# A minibinder on the surface of FdhE

The surface covered here belongs to FdhE, a formate dehydrogenase accessory protein from Acidobacteriota. It combines a largely nonpolar helix, an adjoining groove bordered by acidic loops, and an exposed strand edge.

Target sequence: MHGRGSAWPQALTGYNQRVTDQPQPEPQVQRPSRLEPREVAELKQLRIDQPELSSAVDMQLALIDMQRRVQSRVPLPWMQTDADWLRTQLAAGRPVVRFVDIPLDWTDFRLILRQTADILQRHDALDPADHDKILALTREGHALEPVVAQWYAATSGVDGPDSRVGTPADAPRDLDQVLVLALRPFLSRCAEVLTSRMDLSQWNRGRCPFCGWEPDLAVITPSAERRLICGRCAAQWPYPPLTCPFCANDDRARITSFATRDGRYRVYACDVCRRYLKAYDGRHAPRPVMMSVDLVATLPLDAAAMQRGYVG

Starting binder, 72 residues: MPKFNRFKVKLIARFFGIKELKKLLNDDDDDDFDDDDDDDDDDDDRRRRRRRRIKALLEIVLKKFPSWIKIK

Structure prediction before any mutation:
């Protein structure tokens, strides 16, 4: 029924309270132009600048609003933060966030999963049949907990990379995506706790050192280094700039790239495994990368890569 | 050959108003072929025709952004 959720006393005993961020409270009743989160302001500007993306922007605004509300109530995760333990896990190639570390309250998580599915269906991004299956899964006693646990184990790199192994034939086709979105506030909170304690120099993999998921975006820093952004927990880690994060191909002649005219975004496509990854080029960009904005802004690059026969 | 990311194609179809692309992903005839087969089968004409139609529909999306994308 309830997984091992984080309890308040456990959050006080061994974990860094300083990684819990609060919005800065200010008297705001007298400000007609309120300070929005930067990603909300950028999404609203994207909707104005690219009206063709307005439906995607509206869905993303709903998703990040829900995710921010969830993340604000995620308790401080109870997890191992010892630097030697973390180094040992990373040197062994093991992502450091285990399923038991995720501070899930199953009653609340069933609601969050329904909210996520409802947003996707409202924006026609989830088929009604898949929506029905997800809602049924959230109503059936303890049916959800083993499904999520097995899915996380299969997708965290311990048992292999294929998230579809062990998926029943009648499972929702988009279950992975719904779970990724619903879990992101919890996993992001876990990554926040761990980020200042991690020595990522021991991690040489294309998968996320925190949760084991694949990257969804890359960043080229102003100093020309590449960082990958996890598609599940949104954490970042360094990775060589011309090596495929999916199959480790480092033959530059077998990597195809193309860019937007303004130089802000690129695609790197691997001709060995046929996968592609979009990148934010911080050398030409007016702001830091914002995954929630930049994934929407680059949907046409997904179309361009897929039209050329690559898959994300 | 890897499969198209079904969720991304659905998002593009929805957000760019290409109902035919969404219908191709929901075609009952294509649901009977499990994409666990990693072998590229030249005799699988149904999968090849579906991929070509998806690519053609994605070109319609790209026409909405003609000056934005530049190939290097």
């Amino acid at each position: 029924m309830h997984g091992r959720g984080s309890a308040w006393p456990q959050a006080l005993t061994g974990y860094n309270q300083r990684v819990t961020d609060q919005p800065q409270p200010e008297p705001q009743v007298q400000r007609p132009s309120r300070l929005e989160p930067r990603e909300v302001a950028e999404l609203k500007q994207l909707r104005i600048d690219q009206p063709e993306l307005s439906s995607a922007v509206d869905m993303q605004l709903a998703l990040i609003d829900m995710q921010r509300r969830v993340q604000s109530r995620v308790p401080l995760p109870w997890m191992q933060t010892d630097a030697d333990w973390l180094r040992t896990q990373l040197a062994a190639g093991r992502p450091v966030v285990r399923f038991v570390d995720i501070p899930l309250d199953w009653t609340d998580f069933r609601l969050i999963l329904r909210q996520t599915a409802d947003i996707l269906q409202r924006h026609d991004a989830l088929d009604p049949a898949d929506h029905d299956k997800i809602l049924a899964l959230t109503r059936e006693g303890h049916a959800l907990e083993p499904v999520v646990a097995q899915w996380y184990a299969a997708t965290s790199g311990v048992d292999g990379p294929d998230s579809r192994v062990g998926t029943p034939a009648d499972a929702p086709r988009d279950l992975d995506q719904v779970l990724v979105l619903a879990l992101r506030p919890f996993l992001s909170r876990c990554a926040e706790v761990l980020t200042s304690r991690m020595d990522l120099s021991q991690w040489n993999r294309g998968r996320c050192p925190f949760c084991g998921w694949e990257p969804d975006l890359a960043v080229i820093t102003p100093s020309a280094e590449r960082r990958l952004i996890c598609g599940r927990c949104a954490a970042q880690w360094p990775y060589p700039p011309l090596t495929c994060p999916f199959c480790a191909n480092d033959d530059r002649a077998r990597i195809t790239s193309f860019a937007t005219r303004d130089g802000r975004y690129r695609v790197y496509a691997c001709d060995v495994c046929r996968r592609y990854l979009k990148a934010y080029d911080g050398r030409h960009a007016p702001r830091p990368v914002m995954m929630s904005v930049d994934l929407v802004a680059t949907l046409p690059l997904d179309a361009a890569a897929m039209q050329r026969g690559y898959v994300g | 050959m890897p499969k198209f990311n079904r969720f991304k194609v659905k998002l593009i179809a929805r957000f760019f108003g290409i109902k035919e692309l969404k219908k191709l992903l929901n075609d009952d005839d294509d649901d009977d072929f499990d994409d666990d087969d990693d072998d590229d089968d030249d005799d699988d004409d149904r999968r090849r025709r579906r991929r070509r139609r998806i690519k053609a529909l994605l070109e319609i999306v790209l026409k909405k952004f003609p000056s934005w994308i530049k190939i290097k």

The binder's first helix lies between target M59 and D302, near the loops bearing target D124, D127, R173 and D174. Its fourth helix crosses target P300 to Q307, and its tail follows target F258 to R261.

All structures are computed, and every verdict on binding comes from a prediction of the interface, not a measurement. Each mutant carries substitutions in the binder and is compared with the baseline, the best design up to that point.

## The fourth helix and the tail

The first mutant combines M1I, N26R and L62I. Binder L62 rests on target A303, A304 and Q307, while M1 and N26 only graze target G309 and D127, respectively. Predicted binding is unchanged, and the baseline stays. Isoleucine reaches the same partners as leucine, suggesting that this shallow patch accepts either shape.

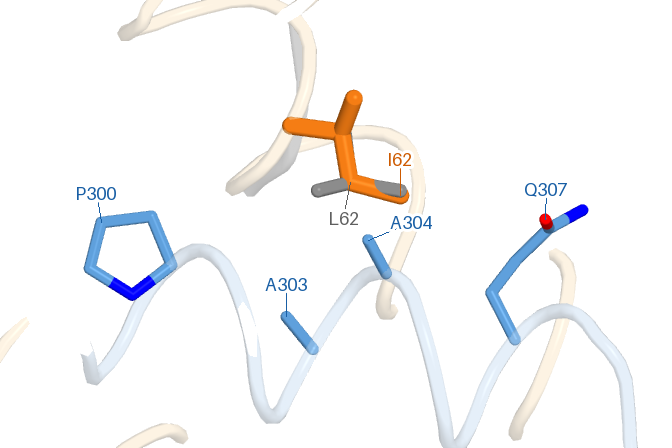
L62I beside target A303, A304 and Q307, with the old side chain gray, the new one orange and target residues blue. Throughout, dashed lines are the polar contacts of just the one model drawn; the description keeps to bonds found in a majority of the models.

Next come R6W, E59N and W68L. Binder R6 lies against the like-charged target R173, and E59 skims target Q307. W68 spreads over target T260, Y265, T298, P300 and L301, with a backbone hydrogen bond to R261. The set is predicted to be neutral and is not kept. W6 loses touch with the target, and L68 settles on target F258, T260 and L301. A new backbone bond from binder I69 to target A259 may offset the lost ring.

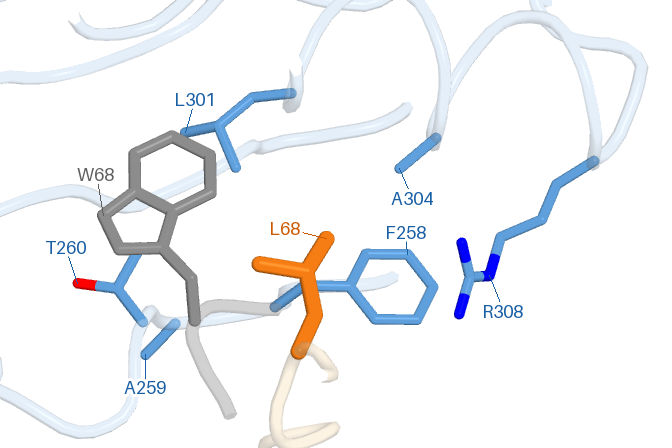
W68L near target F258, T260 and L301, with the old binder laid onto the new pose.

## The nonpolar patches

P2A, F15I and L58R alter residues that touch, in turn, target R274 and V311; S55, A56 and M59; and A303, M306 and Q307. The mutant is predicted to weaken binding and is dropped. It cannot be placed reliably on the target, so contacts offer no explanation, though a charge at position 58 plausibly suits its nonpolar site poorly.

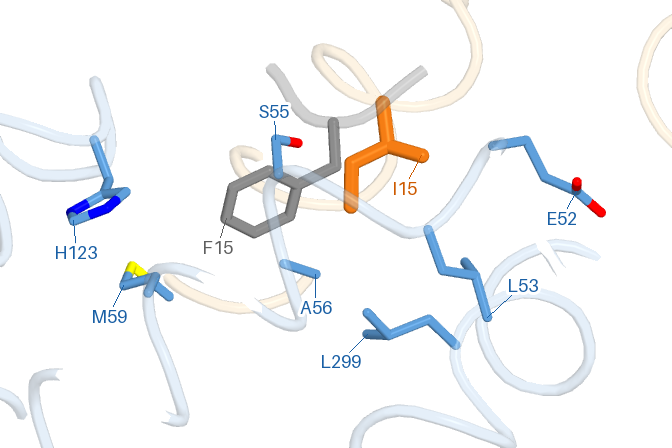
F15I among target L53, S55, A56 and M59.

R6Y, D31F and L62W put aromatic rings in place of the arginine beside target R173, the aspartate paired with that residue, and the leucine over target A303 and A304. This mutant comes out behind in the prediction and is set aside. Its pose is uncertain; crowding at position 62 and the lost salt bridge are both possible causes.

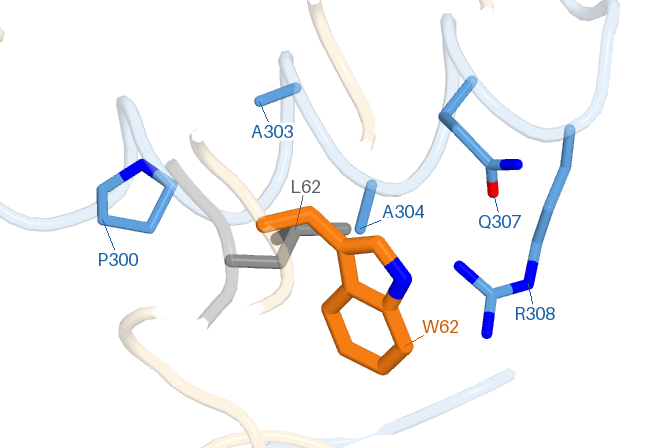
L62W beside target A303, A304 and Q307.

F15T and F65N remove two rings, one against target S55, A56 and M59, the other against target E52 and P300. Predicted binding is improved, and both substitutions enter the baseline. T15 meets target L53, while N65 just brushes target E52. Binder L11 now reaches target M59, F7 reaches L120, and R6 pairs with D174. Smaller side chains may let the first helix seat better, though neither substitution is tested alone.

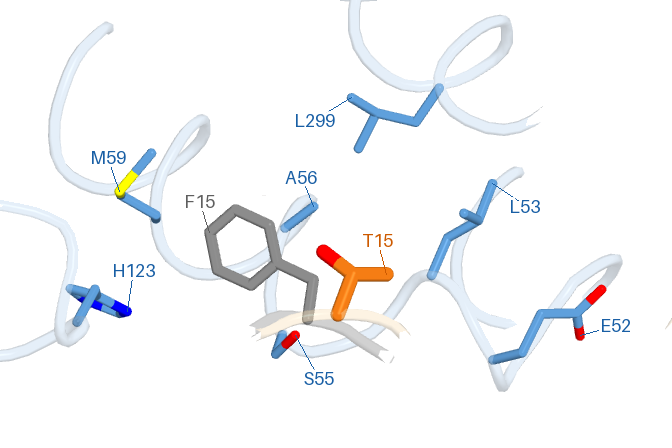
F15T among target L53, A56, M59 and L299.

## The groove and its acidic rim

In the mutant with F7Y, R14K and E59L, the original F7 touches target L120 and Q177, R14 touches S55 and D124, and E59 grazes Q307. The combination is predicted to stabilize the complex and is carried forward. Y7 contacts target M59, A125 and Q177, K14 forms a salt bridge with target D124, and binder L59 lies against target Q307. Better charge pairing and added nonpolar contact could both contribute.

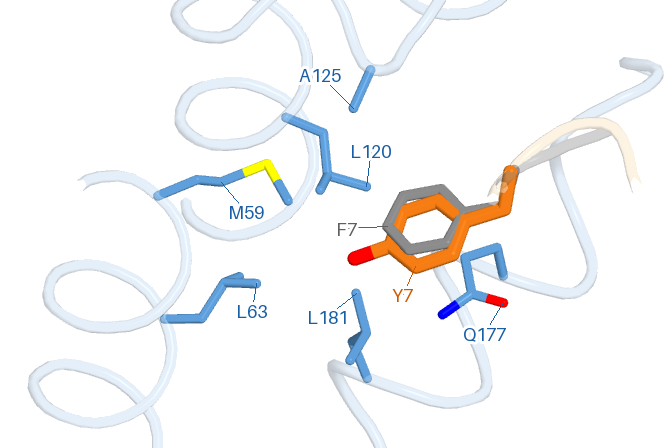
F7Y near target M59, L120, A125 and Q177.

V9L, F33D and K70D follow. Binder V9 touches target M306, F33 skims target A169, and K70 lies against target R261 while bonding through its backbone to A259. These are predicted to be beneficial and join the baseline. L9 keeps M306, D33 makes no lasting contact, and D70 only brushes target F258. Binder K14 trades its salt bridge for hydrogen bonds to target S55. The contacts do not clearly explain the gain, although removing a positive charge near target R261 may help.

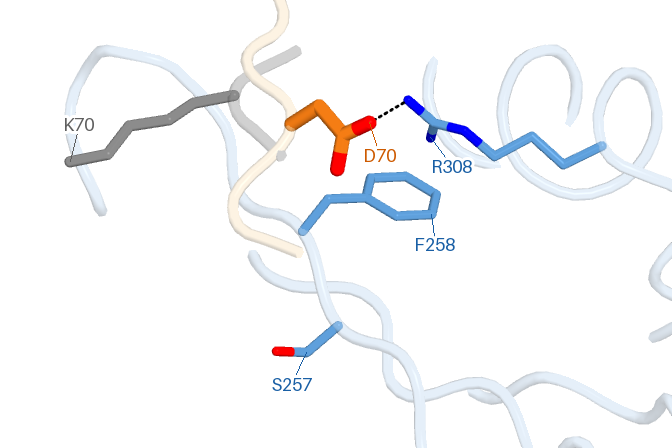
K70D near target S257, F258 and R308, with the old binder laid onto the new pose.

K10L, K14Y and W68E replace two lysines and the tryptophan. K10 forms salt bridges with target D127 and D174, K14 hydrogen-bonds to target S55 and H123, and W68 currently touches target P300. Predicted binding is sharply reduced, and the baseline stands. No dependable pose emerges. The mutant probably suffers from losing positive charge at the acidic rim, from putting a carboxylate on a nonpolar site, or from both.

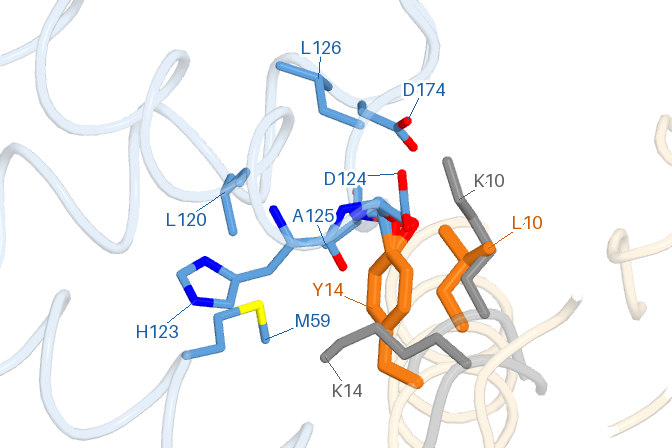
K14Y and K10L near target H123, D124, A125 and D174.

Another mutant carries K8L, L58S and I69L. Binder K8 pairs with target D216 and D302, L58 covers target A303, M306 and Q307, and I69 grazes target R261. The set is predicted to be strongly deleterious and is discarded. With no trustworthy placement, the cause is open, but the lost salt bridges and reduced nonpolar bulk at position 58 seem likelier than the conservative I69L.

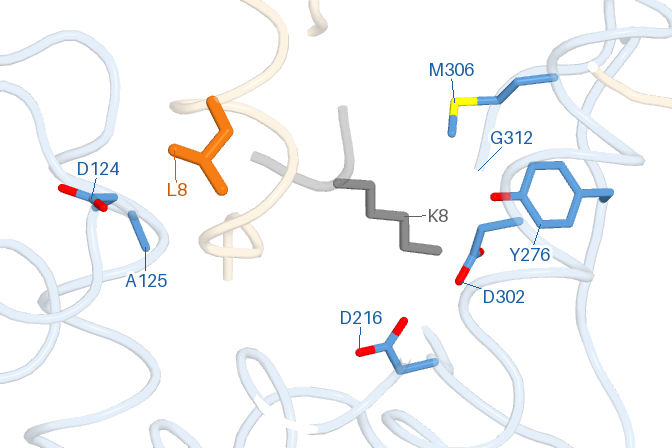
K8L near target D216, Y276 and D302, with the mutant laid onto the earlier design's pose.

R6D, Y7H and L25Y act around the same rim. R6 now pairs with target D127 and D174, Y7 touches L120 and Q177, and L25 skims R173. The mutant falls far behind in the prediction and is not adopted. H7 hydrogen-bonds to target Q177 but leaves L120, D6 and Y25 lack stable partners, and binder K10 loses target D174. Tryptophan at position 6 was tolerated before those salt bridges formed, so the likely trouble is their loss and a new negative charge among acids.

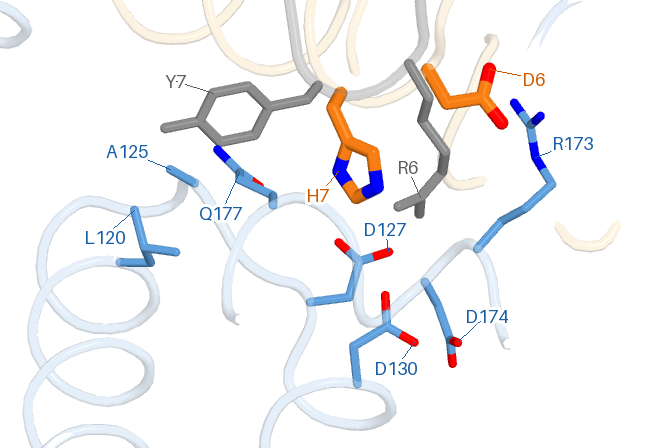
Y7H and R6D near target L120, D127, D174 and Q177.

## Along the target's C-terminal helix

K55R, L62V and P66K all fall in the binder's fourth helix. K55 touches target Q307 and G309, L62 covers target A303, A304 and Q307, and P66 has no regular partner. Together they are predicted to strengthen binding, and the mutant becomes the baseline. R55 hydrogen-bonds to the backbone of target Q307, and the backbone of K66 bonds to target R261. V62 gives up A303, while binder V61 gains target P300 and A303. The smaller valine and the new bonds may together bring the helix closer.

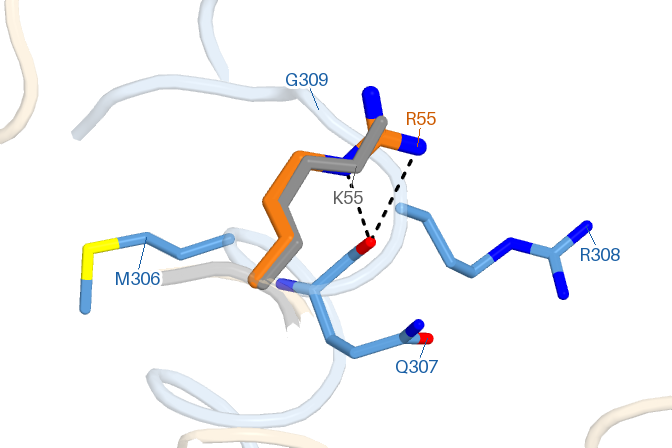
K55R beside target Q307, R308 and G309.

L11V, R55M and W68F change the leucine on target M59 and L299, the arginine bonded to target Q307, and the tryptophan, which again spans target T260, Y265, T298, P300 and L301. The prediction shows no real difference, so the baseline holds. V11 retains L299 only, and M55 touches Q307 without the hydrogen bond. F68 keeps T260, Y265, P300 and the backbone bond to target R261. Smaller nonpolar groups apparently suffice here.

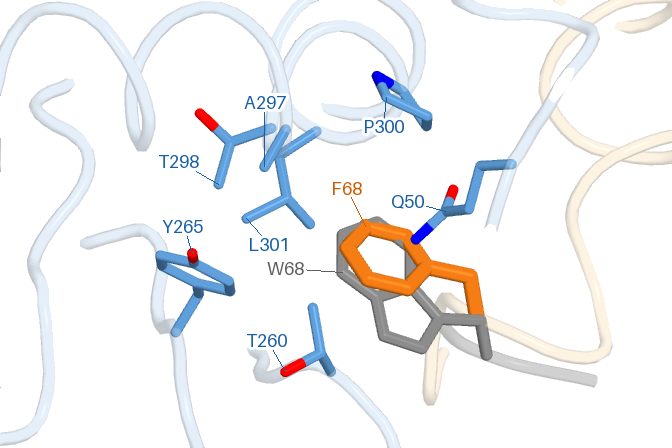
W68F among target T260, Y265 and P300.

R55M and W68F recur with I71L, at a tail residue that touches target F258. This mutant is also predicted to be neutral and is not retained. L71 keeps F258, M55 touches target G309, and F68 sits as before. The repetition suggests that neither the R55 hydrogen bond nor the full indole ring is essential.

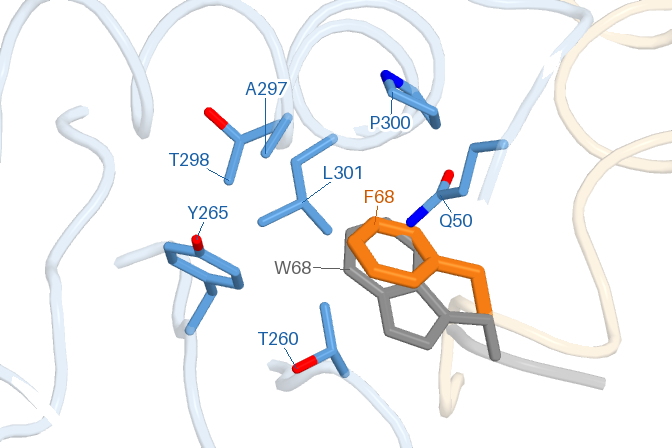
W68F near target Y265, T298, P300 and L301.

L11E, R55H and N65K replace residues that contact, respectively, target M59 and L299, Q307 and G309, and P300. They are predicted to destabilize the complex severely and are rejected. The pose is too uncertain to read. Since methionine is tolerated at position 55, losing arginine is an unlikely sole cause; a carboxylate in the nonpolar site of L11 is a stronger suspect.

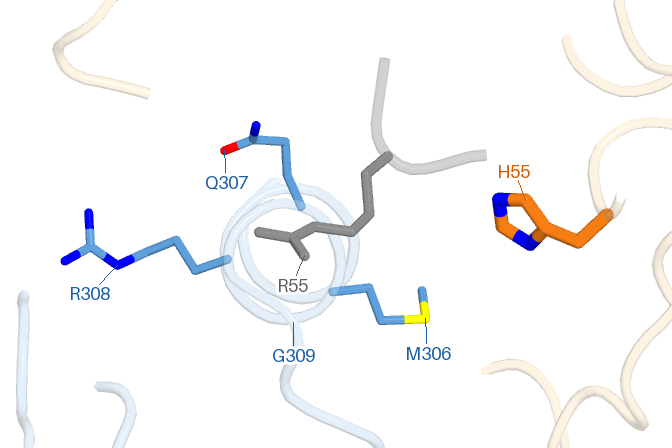
R55H beside target Q307 and G309, with the mutant laid onto the earlier design's pose.

## The complete interface

The best design overall carries F7Y, V9L, R14K, F15T, F33D, K55R, E59L, L62V, F65N, P66K and K70D. It ranks far above the start in predicted binding, with a confidently modelled interface in which binder D70 now pairs with target R261.

Final sequence: MPKFNRYKLKLIAKTFGIKELKKLLNDDDDDDDDDDDDDDDDDDDRRRRRRRRIRALLLIVVKKNKSWIDIK

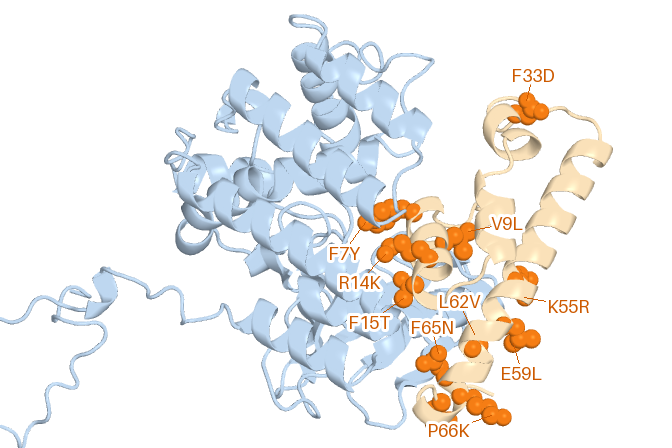
The whole final complex, with the target pale blue, the binder pale orange and side chains that differ from the start as orange spheres.

The predictions favor positive side chains at binder positions 6 and 10 for target D127 and D174, and at 8 for target D302, with lysine at 14 bonding to target S55 and H123. They favor an aromatic ring at 7 and nonpolar residues at 9, 11, 12, 16, 58, 59, 61 and 62, covering target L53, M59 and the helix from L299 to Q307. Small polar residues suit 15 and 65 as a pair. Position 55 accepts arginine or methionine, and 68 accepts tryptophan, phenylalanine or leucine, in a tail whose backbone bonds to target A259 and R261.

Because substitutions come in groups, the cautions are inferences. The predictions argue against acids at 6, 11 or 68, against removing the lysines at 8, 10 and 14, against charged or small polar residues at 58, and against a bulky ring at 62.